User: The target is the DUF1667 domain-containing protein from Fusibacter, and the binder is a 63-residue minibinder. The gains, losses and null results discussed here are all computed estimates, as are the structures; none is a measurement.
Target sequence: MNDSNVKELVCNLCPVHCNMSIEYSKWGEQIKNVYGSRCSRGYEYIKNYKFDQQCMLPTSVRLRGFRVERLPVNSDAPLPKTIVSDAMNVIKTLEIELPVKSGEIIVENILNTGVNIVATKSMF
Starting binder, the first parent: LPHINLRKGDSKKETKRKFSLLFGKEFKNLSKSQQDTFVYIYKNMGEDADIEMIKLVFDDFAQ

Predicted starting complex, target first:
Amino acid sequence: MNDSNVKELVCNLCPVHCNMSIEYSKWGEQIKNVYGSRCSRGYEYIKNYKFDQQCMLPTSVRLRGFRVERLPVNSDAPLPKTIVSDAMNVIKTLEIELPVKSGEIIVENILNTGVNIVATKSMF
Amino acid sequence: LPHINLRKGDSKKETKRKFSLLFGKEFKNLSKSQQDTFVYIYKNMGEDADIEMIKLVFDDFAQ
Repeated sequence: MNDSNVKELVCNLCPVHCNMSIEYSKWGEQIKNVYGSRCSRGYEYIKNYKFDQQCMLPTSVRLRGFRVERLPVNSDAPLPKTIVSDAMNVIKTLEIELPVKSGEIIVENILNTGVNIVATKSMF
Repeated sequence: LPHINLRKGDSKKETKRKFSLLFGKEFKNLSKSQQDTFVYIYKNMGEDADIEMIKLVFDDFAQ
């Protein structure tokens, strides 16, 4: 099992300041385990802490035949932050032909996440 | 170095001013259309985007 999804955090609920390690799911969307807590409050601290391990991916894609113009796009659901760079690399390789309607899927099931990249603006 | 505090409530003008400070000539040399488009993209990032993500998207956008 790969350890790449472990993060460290200091609990600030009391003067002990436990050094905790948090194990996340593969895409960072759920906390699987918390290590290093000396009391049950450390676990509750982590559960209530907003780690923001997922985010929407608003960006742009190139338009064929245009030197400077780009099509605004976004994911249709949050993506794990751990894959954002890889997702950007996929989008970076694309060129799209006009016309495009808002909501049109530009990339289906990006990186096998079940998340699509869609146009956020119609361009003709 | 001054700290840049990007806020979603900032006006387009203020956002462009902050992007000019953050990205320098790369942002300043963009056309008005490109600048407006990037501001639009930024505004759609929501509260879950951090400065690292904004820089990543800009680096790709400005190429």
The first round's edit is glycine in place of Asp48, in the binder's loop between helices 3 and 4. How does it fare?

Reply: Predicted binding is greatly improved, so glycine is carried forward and the edited design becomes the parent. The contacts say little about why. Asp48 has no lasting contact with the target, and Gly48 only grazes the target's Lys81. Glycine is the most flexible residue, so it may let this loop settle more easily between its two helices, but that is an inference the contacts cannot confirm.

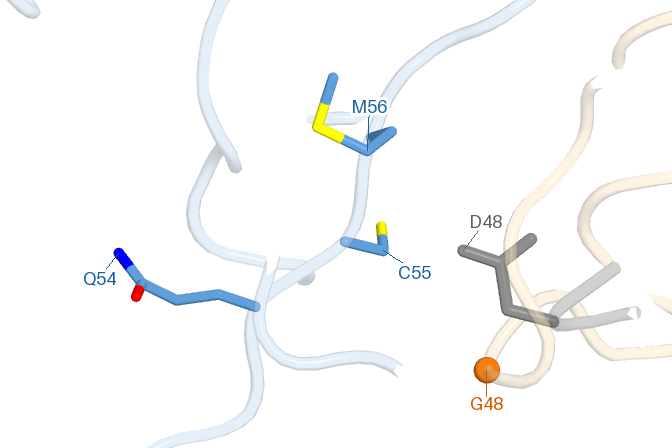
Close-up of glycine in place of Asp48, with the old side chain in gray, the new residue in orange and the target's Gln54, Cys55 and Met56 in blue. In every panel, a dashed line is a polar contact in that particular model; a bond that most other predictions lack is treated as absent in the text.

User: Next is tyrosine in place of Leu56, on the binder's helix 4. What does the larger, partly polar side chain do?

Reply: This edit is computed to be unfavorable, and the parent keeps its leucine. Leu56 rests against the target's Met88. Tyr56 still touches Met88 and adds both contact and a hydrogen bond with the target's Ser85, yet the binder's neighboring Val57 loses its own contact with Met88. The tyrosine's extra bulk may disturb the greasy packing around Met88, at a cost the new hydrogen bond doesn't repay.

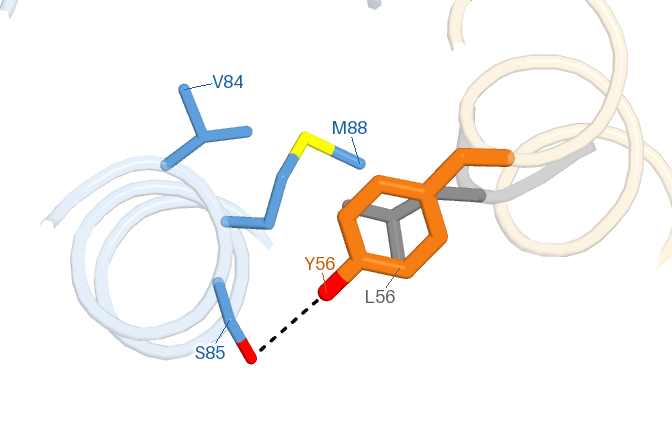
Close-up of tyrosine in place of Leu56, with the target's Val84, Ser85 and Met88.

User: Three residues earlier on helix 4, the edit is histidine in place of Met53. How does that compare with the parent?

Reply: Predicted binding is sharply reduced, so Met53 stays. In the parent, this methionine lies against the target's Cys55 and Leu57. With histidine, the model no longer settles on a trustworthy placement of the binder, so there are no new contacts to interpret. A likely reason is polarity: histidine is a poorer match than methionine for a largely greasy patch.

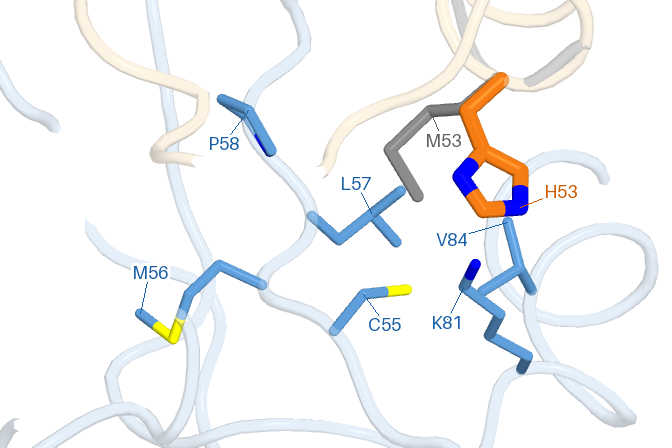
Close-up of histidine in place of Met53, the variant laid onto the parent's pose, with the target's Cys55, Met56, Leu57, Pro58, Lys81 and Val84.

User: On helix 3, the edit is glutamate in place of Gln34. The two side chains are nearly the same size, but glutamate carries a negative charge. What happens?

Reply: It is computed to be strongly unfavorable, and glutamine remains in the parent. Gln34 sits against the target's Val68, whereas Glu34 keeps no lasting contact, and the whole binder shifts. Tyr40 loses its hydrogen bond to the backbone of the target's Thr120 and its contact with Lys121, while Ile41 comes away from Thr59. Met45 and Met53 pick up contacts with Cys55 and Lys81, but these don't make up the loss. Since size barely changes, the added charge is the likely culprit: it gains nothing from a greasy valine.

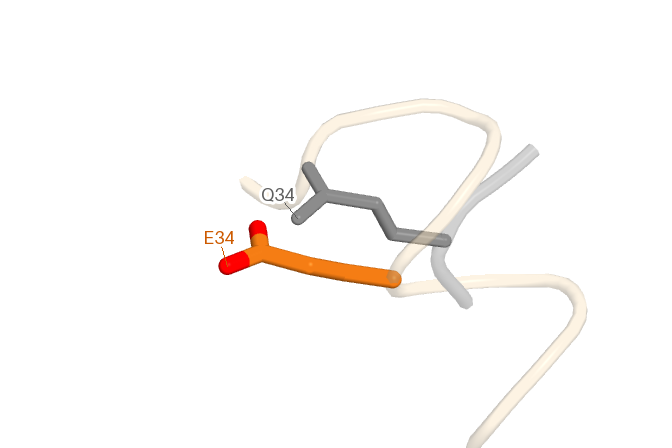
Close-up of glutamate in place of Gln34, the old binder laid onto the new pose, with no target residue close enough to be drawn.

User: Further along helix 3, the edit is glutamine in place of Asn44. The amide group is the same, on a side chain one carbon longer. Does the extra length matter?

Reply: Predicted binding is greatly improved. Glutamine is carried forward, and the new parent has both Gly48 and Gln44. Asn44 makes only glancing contact with the target's Pro58 and Asn74; Gln44 settles more fully against Pro58. Because the chemistry of the end group is unchanged, the added reach is the simplest explanation, though a gain this large may not rest on that one contact alone.

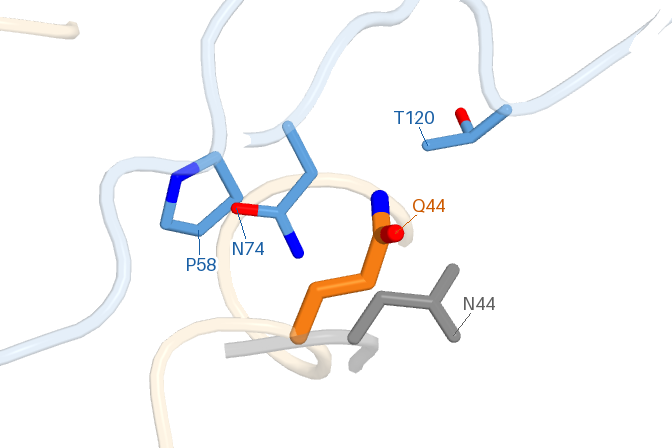
Close-up of glutamine in place of Asn44, with the target's Pro58, Asn74 and Thr120.

User: The next edit is in the loop at the start of the binder: asparagine in place of His3. What do the predictions say?

Reply: Predicted binding is unchanged, and the parent stands. Neither His3 nor Asn3 has a lasting contact with the target. The binder's Tyr40 gains some contact with Thr120, but that doesn't show up as a better result. A position this far from the interface probably has little direct say in binding.

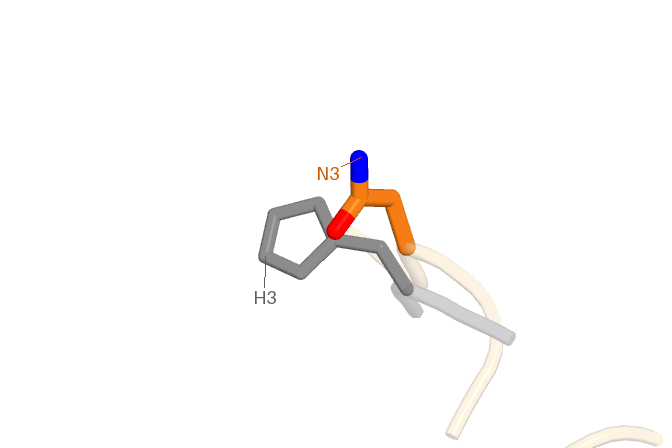
Close-up of asparagine in place of His3, with no target residue close enough to be drawn.

User: On helix 2, the edit is arginine in place of Lys28, which keeps the positive charge. How does it do?

Reply: The edit is computed to be neutral, so Lys28 stays. Neither side chain meets the target, and the one change nearby is again a little extra contact between Tyr40 and Thr120. With the charge kept and no target partner in reach, there is little here to alter binding.

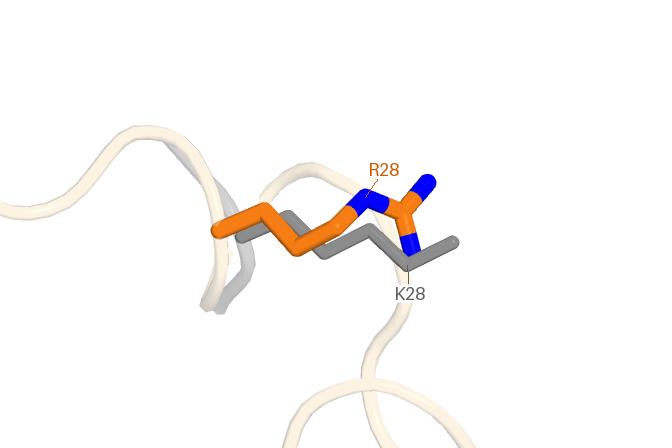
Close-up of arginine in place of Lys28, with no target residue close enough to be drawn.

User: Back in the opening loop, the edit is valine in place of Ile4, a slightly smaller greasy side chain. Any effect?

Reply: None to speak of: the design ranks level with the parent, which keeps isoleucine. Ile4 is not in contact with the target, nor is Val4, and the rest of the interface holds steady. The swap is small and conservative, so whatever Ile4 does within the binder, valine can probably do as well.

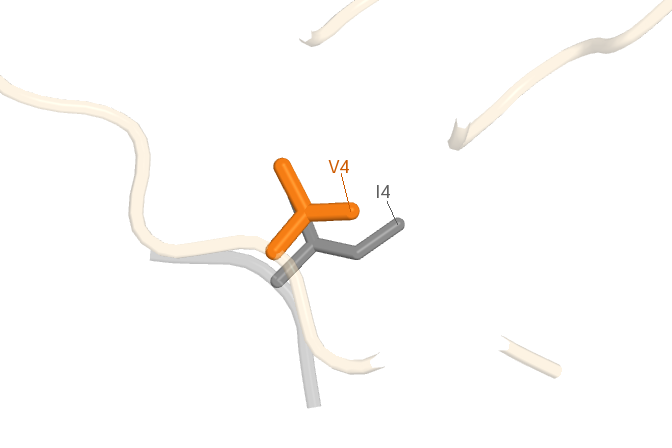
Close-up of valine in place of Ile4, with no target residue close enough to be drawn.

User: At the start of helix 3, the edit is serine in place of Lys32. That removes a positive charge and a long side chain. What is the result?

Reply: Predicted binding is unchanged, and the lysine is kept. Lys32 has no lasting contact with the target, and Ser32 has none either. Tyr40 once more gains contact with Thr120 without any benefit to the ranking. Losing a charge appears to cost little where the target offers nothing to pair with it.

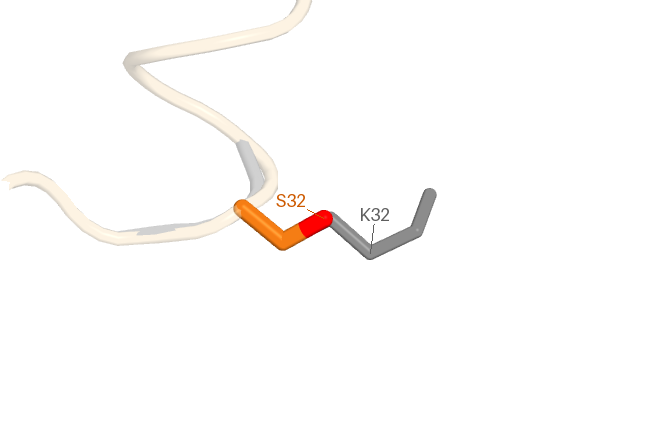
Close-up of serine in place of Lys32, the old binder laid onto the new pose, with no target residue close enough to be drawn.

User: Near the end of helix 4, the edit is tryptophan in place of Phe61. Both are aromatic, but tryptophan is bigger. How does it rank?

Reply: Far below the parent, so Phe61 stays. The phenylalanine lies against the target's Arg70. Trp61 leaves Arg70 for Thr59, Ser60 and Pro72, and its side chain forms a hydrogen bond to the backbone of Pro58. Those are real additions in the model, but the binder shifts and Tyr40 loses its contacts with Pro72 and Lys121 along with its hydrogen bond to Thr120. Tryptophan's size probably forces the move, trading one set of contacts for another.

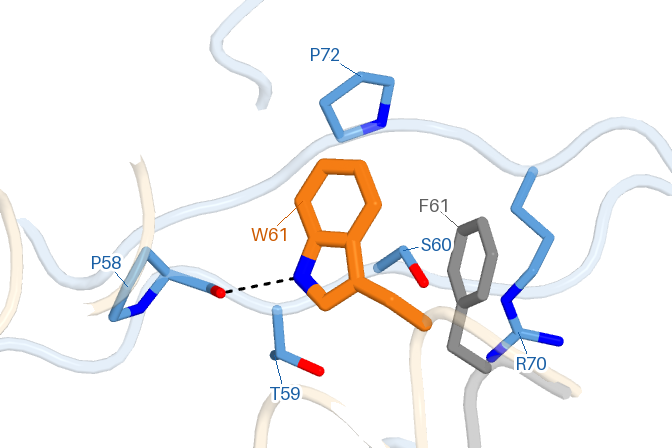
Close-up of tryptophan in place of Phe61, with the target's Pro58, Thr59, Ser60, Arg70 and Pro72.

User: In the middle of helix 3, the edit is tyrosine in place of Ile41. Does the larger aromatic side chain suit the spot?

Reply: It is computed to be unfavorable, and isoleucine remains. Ile41 nestles against the target's Pro58 and Thr59. Tyr41 keeps both contacts and adds a hydrogen bond to the backbone of Thr59, but the pose shifts. Met45 and Ala49 gain contact with Cys55, and Met45 also forms a backbone-to-backbone hydrogen bond with Met56. Meanwhile, Tyr40 loses Pro72, Thr120 and Lys121. The likely problem is bulk: a larger side chain in this spot seems to push the neighboring Tyr40 out of place.

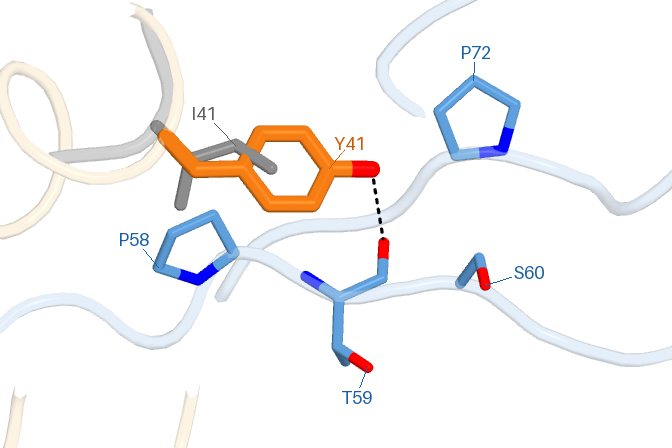
Close-up of tyrosine in place of Ile41, the old binder laid onto the new pose, with the target's Pro58, Thr59, Ser60 and Pro72.

User: Position 61 comes up again, this time with valine in place of Phe61. What does a small greasy side chain do there?

Reply: Predicted binding is sharply reduced, and the parent keeps Phe61. The model gives no dependable placement for this variant, so its contacts can't be read. What is known is what the edit removes: the aromatic ring lying against the target's Arg70. Valine is greasy too, but it is smaller and has no ring, so it probably can't cover the arginine in the same way.

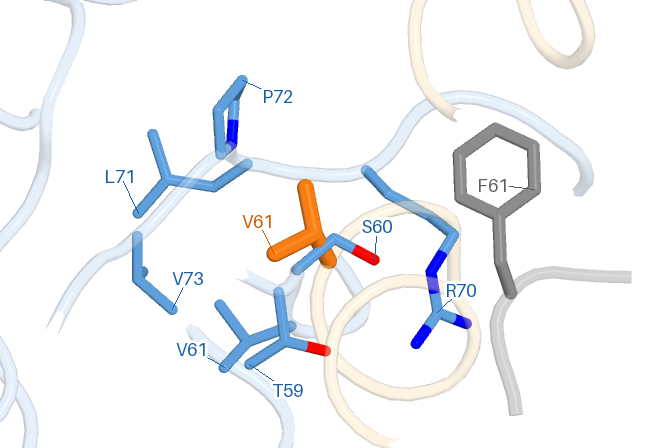
Close-up of valine in place of Phe61, the variant laid onto the parent's pose, with the target's Thr59, Ser60, Val61, Arg70, Leu71, Pro72 and Val73.

User: Next door on helix 4, the edit is glutamine in place of Asp60, which swaps a negative charge for a neutral amide. How does it fare?

Reply: This one ranks below the parent, so the aspartate stays. Asp60 forms a salt bridge with the target's Arg70 and also touches Met88 and Lys92. Gln60 keeps the contacts with Met88 and Lys92 but loses the salt bridge. Elsewhere, Tyr40 gives up its hydrogen bond to Thr120 and Leu56 its contact with Ser85. The missing negative charge is the plainest explanation, since Arg70 is positively charged.

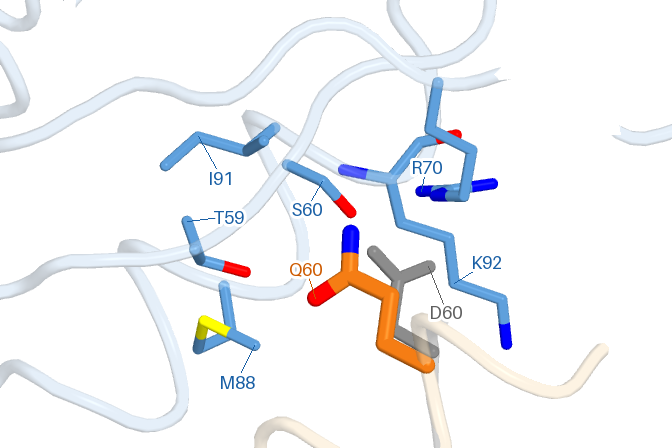
Close-up of glutamine in place of Asp60, with the target's Thr59, Ser60, Arg70, Met88, Ile91 and Lys92.

User: And threonine in place of Phe61, which is small and partly polar?

Reply: It is computed to be strongly unfavorable; Phe61 holds its place in the parent. As with valine, the predicted placement is too uncertain to yield contacts. Threonine, too, lacks the size and the aromatic ring that phenylalanine sets against the target's Arg70, which is the likeliest reason for the loss.

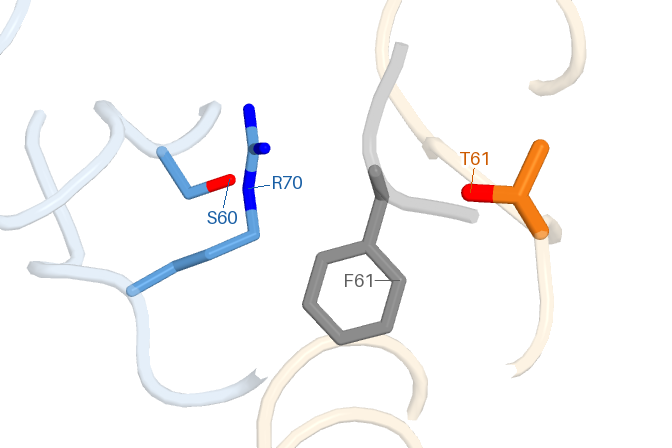
Close-up of threonine in place of Phe61, the variant laid onto the parent's pose, with the target's Ser60 and Arg70.

User: The next edit returns to position 44, with histidine in place of Gln44. Can a ring do the glutamine's job?

Reply: Not as well, by these estimates: predicted binding is reduced, and Gln44 is retained. His44 still rests against the target's Pro58, so that contact alone doesn't explain the result. The visible difference is at Tyr40, which loses its hydrogen bond to Thr120. Histidine's stiffer ring may fit less easily here than glutamine's flexible chain, though the evidence for that is thin.

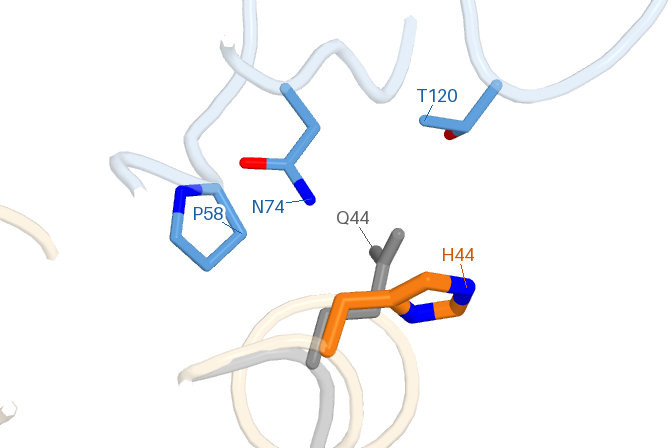
Close-up of histidine in place of Gln44, with the target's Pro58, Asn74 and Thr120.

User: Now position 40 itself: glutamine in place of Tyr40. What follows?

Reply: A large drop in predicted binding, so the tyrosine stays. Tyr40 touches the target's Pro72 and Lys121 and hydrogen-bonds to Thr120. Gln40 keeps no lasting contact with the target at all. Glutamine can form hydrogen bonds, but it has no aromatic ring, and the loss of that broad surface probably matters most.

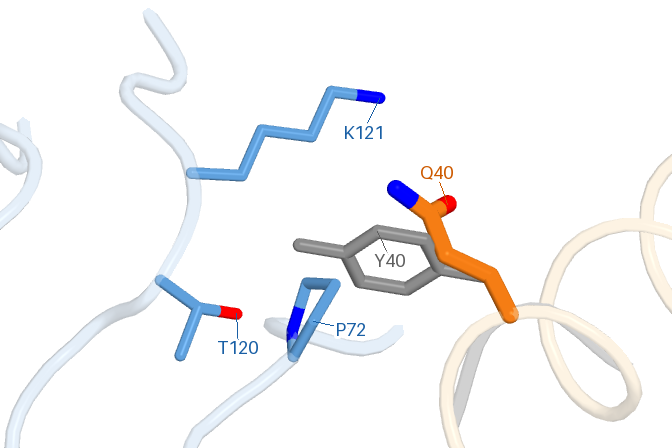
Close-up of glutamine in place of Tyr40, with the target's Pro72, Thr120 and Lys121.

User: Which design ends up as the overall best, and how does it compare with the start?

Reply: It is the parent that carries glycine in place of Asp48 and glutamine in place of Asn44. It ranks far above the starting design, and its modelled interface is a confident one.
Overall best sequence: LPHINLRKGDSKKETKRKFSLLFGKEFKNLSKSQQDTFVYIYKQMGEGADIEMIKLVFDDFAQ

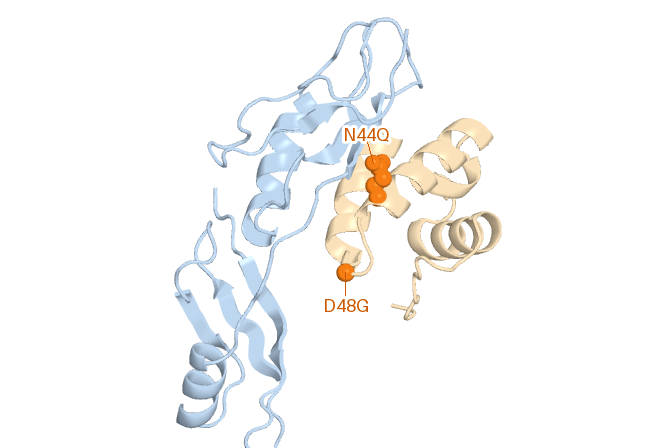
The whole final complex, with the target in pale blue, the binder in pale orange and the side chains that differ from the start as orange spheres.

User: What, then, does this target want from a binder?

Reply: The predictions favor two neighboring helices, 3 and 4, that match a mixed surface of greasy patches and positive charge.

On helix 3, position 40 calls for tyrosine, whose ring meets Pro72 and Lys121 while it hydrogen-bonds to Thr120. Several weaker variants elsewhere also disturb these contacts. Position 41 favors compact, greasy isoleucine against Pro58 and Thr59 over bulkier tyrosine. Position 44 favors glutamine against Pro58, ahead of both asparagine and histidine. Position 34 favors a neutral glutamine beside Val68 and does poorly with a negative charge. Met45 also touches Pro58, but it is never varied, so its importance is untested.

On helix 4, position 53 favors greasy methionine against Cys55 and Leu57, and position 56 favors leucine near Ser85 and Met88. Position 60 favors a negative charge to pair with Arg70. Position 61 is the most demanding on size: phenylalanine outranks larger tryptophan as well as smaller valine and threonine. Val57, which touches Thr59 and Met88, is likewise untested.

Between the helices, glycine at position 48 is strongly favored over aspartate, for reasons the contacts leave open. Positions 3, 4, 28 and 32 lie away from the target, and the single swaps tried there make no difference.

What to avoid is extra bulk at positions 41, 56 and 61, polar histidine at 53, and the loss of the aromatic ring at 40 or 61. A new hydrogen bond is no guarantee either: the tyrosines at 41 and 56 and the tryptophan at 61 each gain one, yet each is predicted to bind less well than the parent.